The target is dihydrodipicolinate reductase from Alphaproteobacteria, or possibly one domain of it: MLRSLAICGVLMLAALPARAEFATVQDRATFLDLVAGRTLSRPMVTLKVTPDGAISGQGALWQVTGAWTWREGYFCRDLNWGGDALGYDCQVVLARGDTIRFVAERGRGDQAEFKLR

The starting design is a 93-residue minibinder: MNKFKIEYDNENEFKFSLKVSGLSEELVDKVEKIAILFYKSLKEYYPDVDIYYYLKKTPDSVEIIIKLEDERFKEDQKFIAKMLIHKLNKLNQ

The site on the target is built from strand residues Arg42, Val45, Gly59, Trp62 and Trp81 and loop residues Pro43, Met44, Ala60, Leu61, Gly82, Asp84, Ala85 and Leu86. The binder meets it with two helices, the first lying along Met44 and Ala60 to Trp62, the second running from Arg42 past Trp81 to Asp84. All structures and outcomes here are computed, and none has been confirmed by experiment. Each step mutates the incumbent, the best design so far, and is judged against it.

The first step, D76L/F79R, alters the second helix, where Asp76 touches target Pro43 and Phe79 lies against target Arg42, Pro43 and Val45. Binding-wise, the variant is predicted to be impaired. Leu76 still reaches Pro43, but Arg79 trades the ring's contacts for target Ala112, and the binder shifts. Placing a positive charge near the target's Arg42 is a plausible cause.

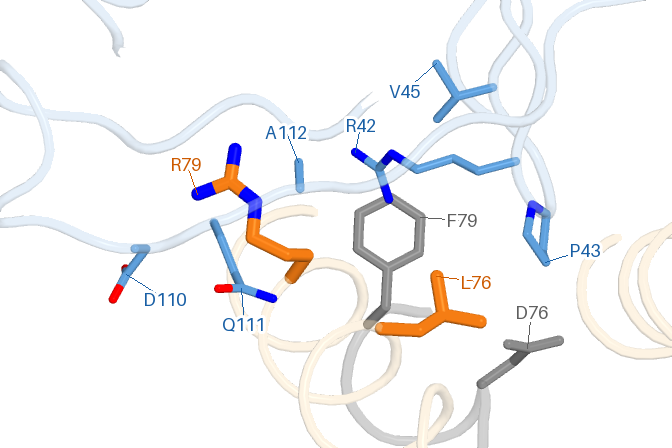
F79R and D76L near target Arg42, Pro43, Val45 and Ala112, with old side chains gray, new ones orange and target residues blue. Here and below, any dashes link polar atoms that lie close in one sampled model; the discussion ignores those that don't recur across predictions.

In S41I/F79L, Phe79 changes along with Ser41, a first-helix residue that touches target Ala60 and hydrogen-bonds to the backbone of Leu61. The modelled grip on the target loosens greatly. Ile41 contacts target Met44, Ala60 and Leu61 but cannot form that bond, while Leu79 retains only Arg42. Binder Met83 also loses target Val45 and Ala60, so the branched isoleucine may be wedging the surfaces apart.

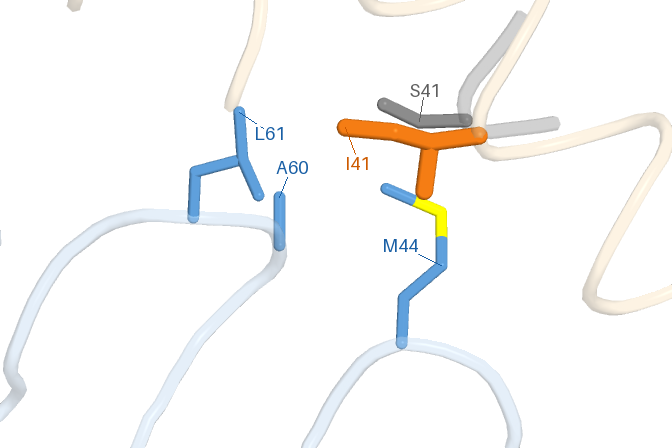
S41I beside target Met44, Ala60 and Leu61, with the old binder laid onto the new pose.

F38L/K87E involves both helices. Phe38 rests on target Met44, while Lys87 lies against target Trp62 and Trp81, hydrogen-bonds to the Trp81 backbone and forms a salt bridge with Asp84. The predicted effect on binding is strongly detrimental. In a shifted pose, Leu38 keeps Met44, and Glu87 touches Ala60 and hydrogen-bonds to Trp62. The charge reversal forfeits the links to Trp81 and Asp84, which probably contributes.

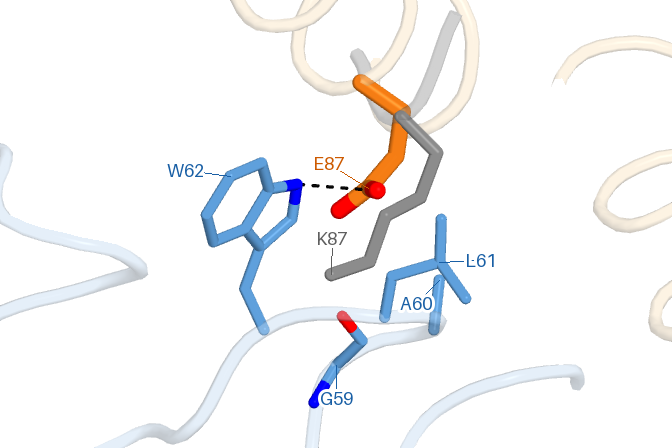
K87E near target Gly59 to Trp62, with the old binder laid onto the new pose.

L37I/H86F replaces Leu37, which contacts target Leu61 and Trp62, and His86, which contacts target Trp81. With these mutations introduced, the predicted affinity rises, and the variant becomes the incumbent. Ile37 keeps the same partners, whereas Phe86 adds target Leu86 to Trp81, and binder Lys90 gains a hydrogen bond to the target's Ala85 backbone. A nonpolar ring seems well suited to this hydrophobic patch, though its contribution is not isolated.

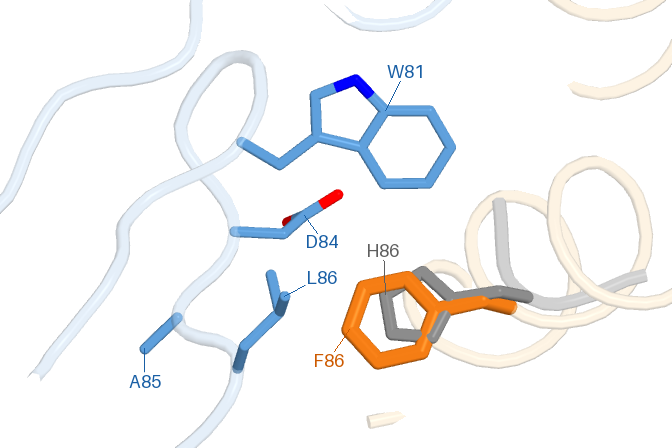
H86F among target Trp81, Asp84, Ala85 and Leu86.

L42R/E44R puts two arginines on the first helix, where Leu42 contacts target Met44 and Glu44 only grazes target Leu61. With both in place, binding is expected to be weaker than for the incumbent. The binder's new Arg44 hydrogen-bonds to target Gln58, but position 42 loses steady contact, and binder Ser41 and Lys87 each lose a bond to the target backbone. A peripheral polar link apparently cannot repay these losses.

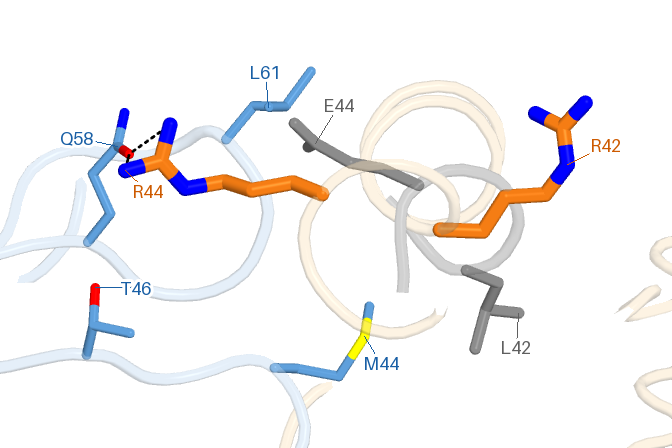
E44R and L42R near target Met44, Thr46, Gln58 and Leu61.

K40I/E63F/K90A removes three charges. Lys40 brushes target Leu61, Glu63 sits in a binder strand without steady target contact, and Lys90 touches target Asp84 and bonds to the Ala85 backbone. In binding terms the variant is predicted to be improved, and it takes over as incumbent. Ile40 settles against Leu61, Phe63 makes no lasting contact, and Ala90 keeps Asp84 without the hydrogen bond. Better nonpolar cover for Leu61 is one possible explanation.

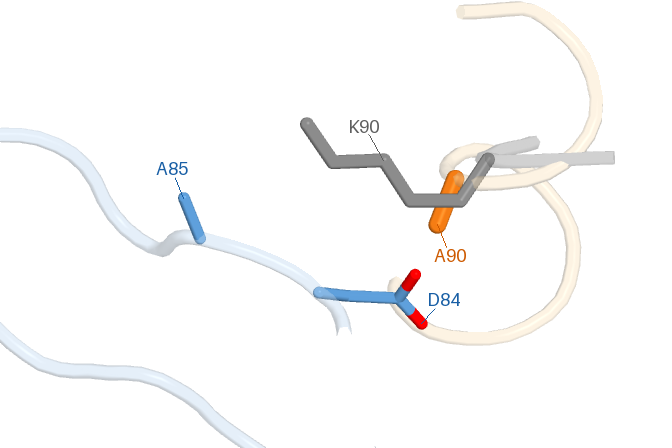
K90A beside target Asp84 and Ala85.

L42D/M83Q exchanges Leu42, the neighbor of target Met44, and Met83, which reaches target Met44, Val45, Gly59 and Trp81 in the middle of the site. The computed grip loosens sharply. Asp42 has no steady partner, and Gln83 holds only Met44 and Trp81. Although binder Lys82 gains a salt bridge to target Asp110, polar groups are probably costly on so hydrophobic a surface.

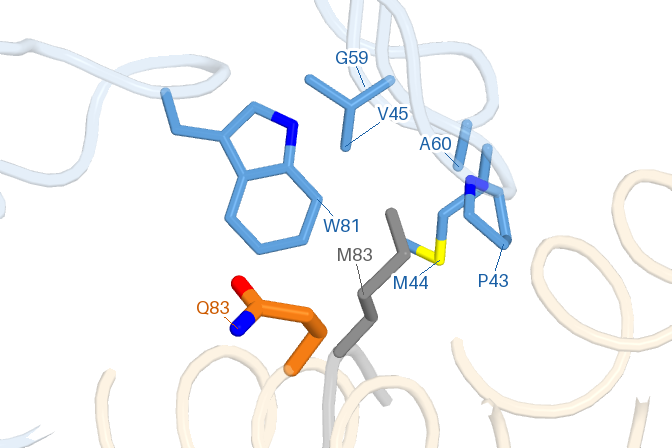
M83Q among target Pro43, Met44, Val45, Gly59, Ala60 and Trp81.

E44Q/Y45T/K87L changes Glu44, at the fringe of target Leu61, and Tyr45, which covers target Pro43 and Met44. It also replaces Lys87, whose bonds now extend to the target's Gly82 backbone. The modelled effect on binding is severely detrimental. Gln44 remains marginal, Thr45 loses Pro43, and Leu87 touches both target tryptophans but makes none of lysine's polar bonds. Losing either the ring or the amino group could account for the decline.

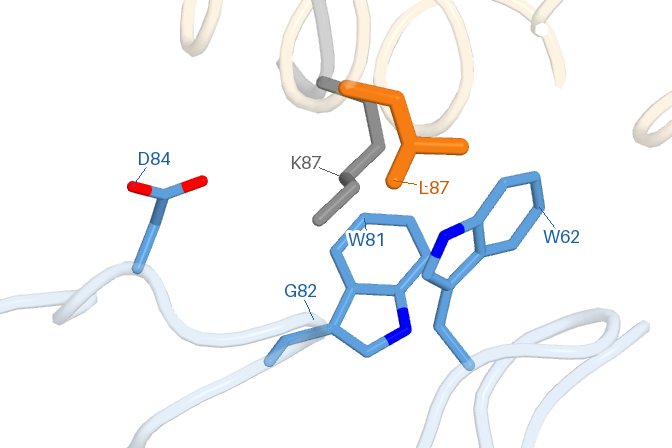
K87L beside target Trp62, Trp81, Gly82 and Asp84.

F38Y/A90K adds a hydroxyl to Phe38, which now contacts target Met44, Ala60 and Trp62, and restores lysine in place of Ala90, next to target Asp84. The predicted affinity falls. Tyr38 keeps the same partners and Lys90 regains its bond to the Ala85 backbone, while binder Met83 slips from target Gly59. The hydroxyl may crowd the center, but the contacts do not settle the cause.

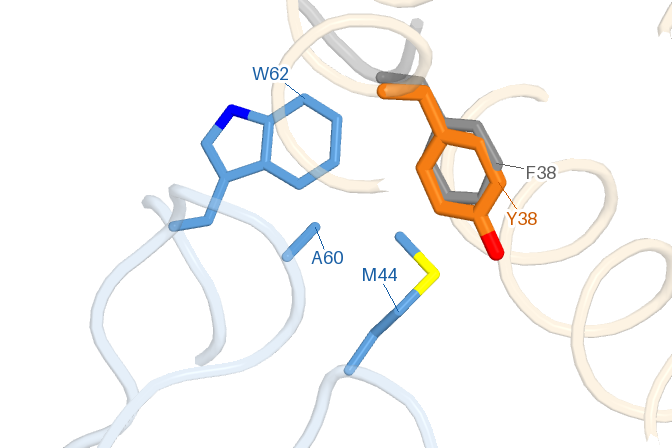
F38Y among target Met44, Ala60 and Trp62.

V20I/S41G enlarges Val20, a strand residue with no steady target contact, and removes the side chain of Ser41, which touches target Ala60 and bonds to the Leu61 backbone. Binding is predicted to be stronger than for the incumbent, so both mutations are carried forward. Ile20 stays off the interface, and Gly41 only skims target Met44, Ala60 and Leu61. No added contact explains the gain; glycine may let the helix sit more comfortably, or Ile20 may support the fold.

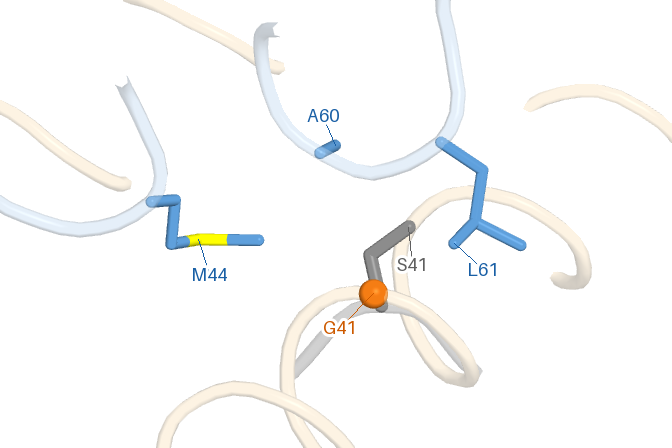
S41G facing target Met44, Ala60 and Leu61.

I40L/G41A/L88I makes conservative changes to Ile40, which rests on target Leu61, to the lightly touching Gly41, and to Leu88, which has no steady target partner. Predicted binding is essentially unchanged, and the incumbent stays. Leu40 eases away from Leu61, Ala41 meets Ala60 and Leu61, and Ile88 remains uninvolved. A methyl group seems to fit at position 41, although small gains and losses could be cancelling.

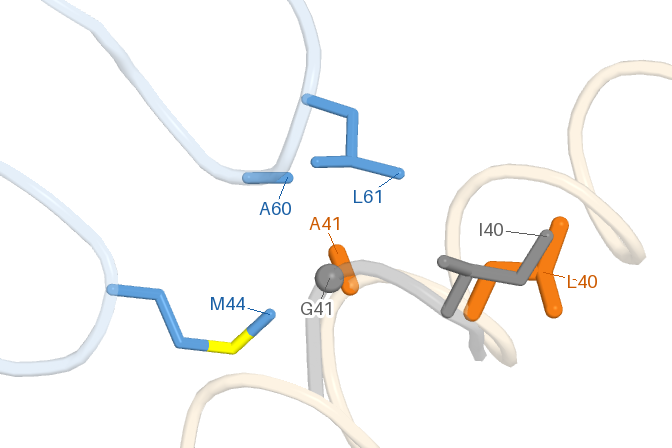
G41A and I40L near target Met44, Ala60 and Leu61.

F86I/K87L replaces Phe86, which contacts target Trp81 and Leu86, and Lys87, which links the target's tryptophans, backbone and Asp84. The modelled grip loosens drastically. The variant cannot be placed reliably on the target, so its contacts are unknown. Removing the ring and the neighboring polar bonds together may leave this end of the helix poorly anchored.

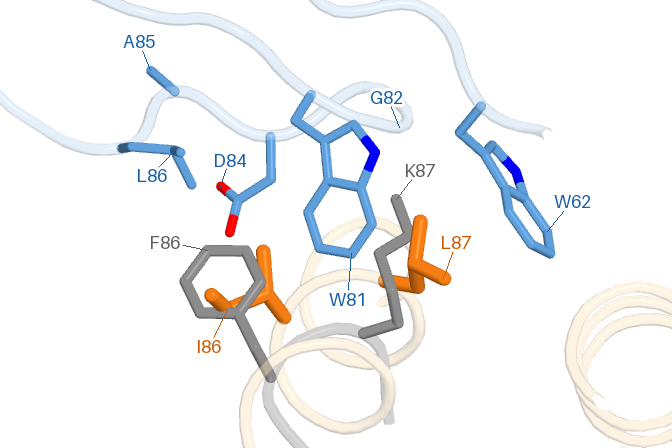
K87L and F86I with target Trp62, Trp81, Gly82 and Asp84 to Leu86.

G41D/F79V/K87R changes Gly41, facing target Ala60 and Leu61, Phe79, over target Arg42, Pro43 and Val45, and Lys87, the partner of target Asp84. The computed effect on binding is highly detrimental, and again no trustworthy pose emerges. Aspartate could bring charge into a tight nonpolar space, valine has less reach than phenylalanine, and arginine keeps lysine's charge with a different geometry. Their individual costs cannot be separated.

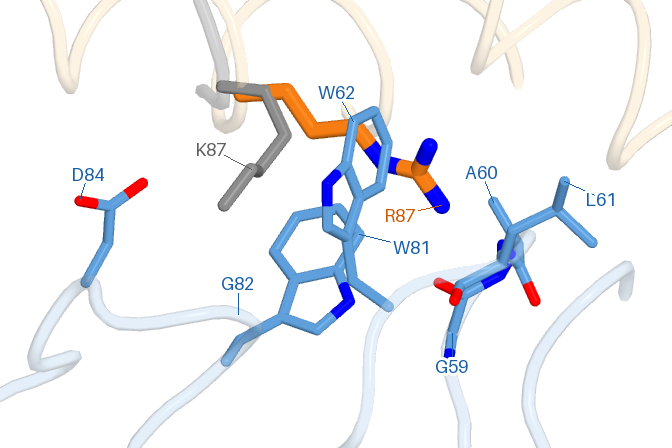
K87R near target Trp62, Trp81, Gly82 and Asp84, with the variant laid onto the earlier design's pose.

E44P/A90K alters two edge residues, Glu44 beside target Leu61 and Ala90 beside target Asp84. With the pair introduced, the predicted affinity falls steeply. Pro44 makes no steady contact, Lys90 again bonds to the Ala85 backbone, and binder Phe79 loses target Pro43. Proline lacks the amide hydrogen needed for helical bonding and may distort the first helix, though the lysine could share responsibility.

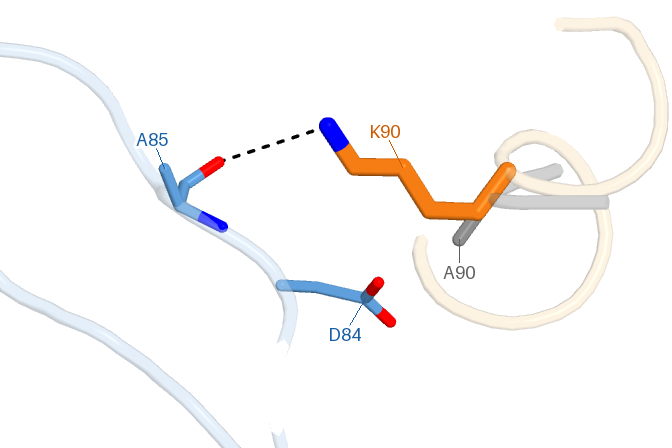
A90K beside target Asp84 and Ala85.

G41A/P47D returns to Gly41, which skims target Met44, Ala60 and Leu61, and changes Pro47, a loop residue without steady target contact. Binding is expected to be about the same as for the incumbent, which is retained. Ala41 contacts Ala60 and Leu61, Asp47 finds no partner, and binder Ile80 loses target Pro43. Alanine again appears tolerated without being an advantage.

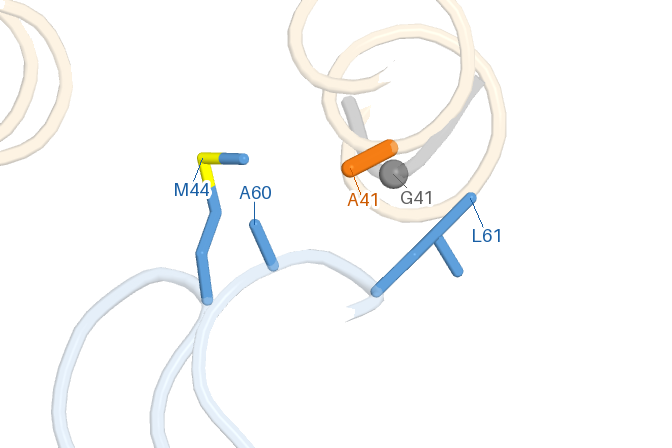
G41A facing target Met44, Ala60 and Leu61.

Y45F/F86K removes the hydroxyl from Tyr45, over target Pro43 and Met44, and replaces Phe86, against target Trp81 and Leu86. Binding-wise, the variant is predicted to be impaired. Both new residues keep their predecessors' partners, so the contacts alone give no explanation. A flexible, charged lysine may cover the hydrophobic patch less well than a ring, but the missing hydroxyl could also matter.

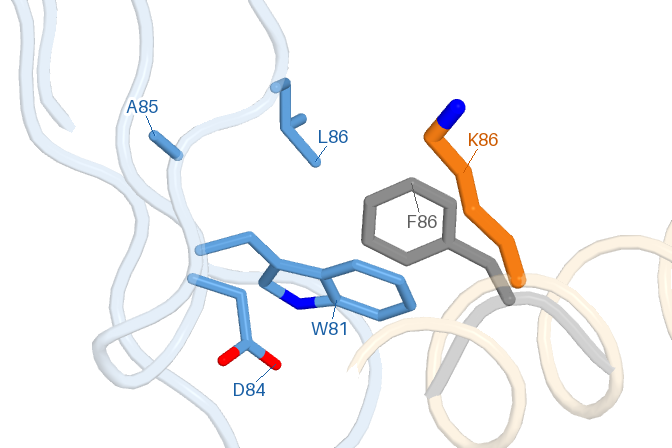
F86K among target Trp81, Asp84, Ala85 and Leu86.

I34V/E44V/A90G changes Ile34, which contacts target Trp62, Glu44, which grazes target Leu61, and Ala90, which touches target Asp84. The modelled grip neither tightens nor loosens appreciably, and the mutations are not kept. Val34 still reaches Trp62, while Val44 and Gly90 make only glancing contact. These positions on the rim seem to accept smaller side chains.

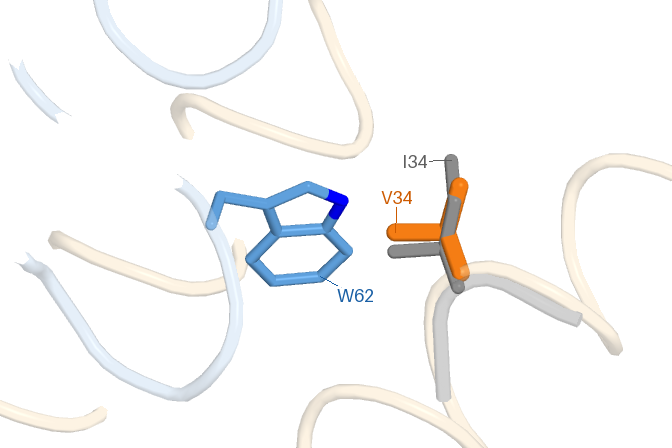
I34V beside target Trp62.

F38S/M83L replaces Phe38, against target Met44, Ala60 and Trp62, and Met83, against target Met44, Val45, Gly59 and Trp81. The predicted effect on binding is strongly detrimental. Ser38 scarcely reaches the ring's former partners, and Leu83 keeps only Val45 and Trp81. Both helices thus lose hold of Met44 at these positions, probably leaving the center underfilled.

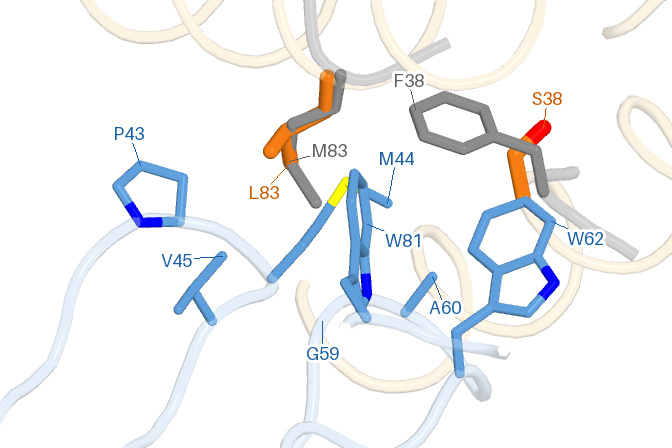
M83L and F38S near target Met44, Val45, Gly59, Ala60, Trp62 and Trp81.

The best design overall carries V20I/L37I/K40I/S41G/E63F/H86F/K90A, has a confidently modelled interface and is predicted to bind far better than the starting design: MNKFKIEYDNENEFKFSLKISGLSEELVDKVEKIAIIFYIGLKEYYPDVDIYYYLKKTPDSVFIIIKLEDERFKEDQKFIAKMLIFKLNALNQ

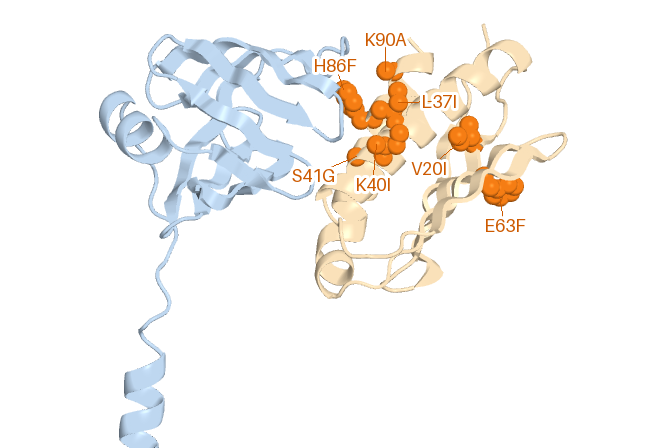
The final complex, with the target pale blue, the binder pale orange and side chains that differ from the start as orange spheres.

The predictions favor a continuous nonpolar face on this target, though mutations always came in groups and each preference is an inference. Binder Phe38, Leu42, Ile80 and Met83 surround target Met44, while the rings of binder Tyr45 and Phe79 cover target Pro43. Aliphatic residues at binder positions 34, 37 and 40 suit target Leu61 and Trp62, and phenylalanine at 86 suits target Trp81 and Leu86. Binder position 41 does best small, as glycine or alanine, and position 90 needs no more than these. The main polar anchor is binder Lys87, which ties the target's Trp81 and Gly82 backbone to Asp84; every variant replacing it is predicted to bind far more weakly.

The predictions argue against charge at binder positions 41, 42, 79 and 86, smaller side chains at 38, 45 and 79, a polar or branched substitute for Met83, bulk at 41 and proline within the first helix. They favor preserving the hydrophobic center and its lysine anchor over adding polar bonds at the rim.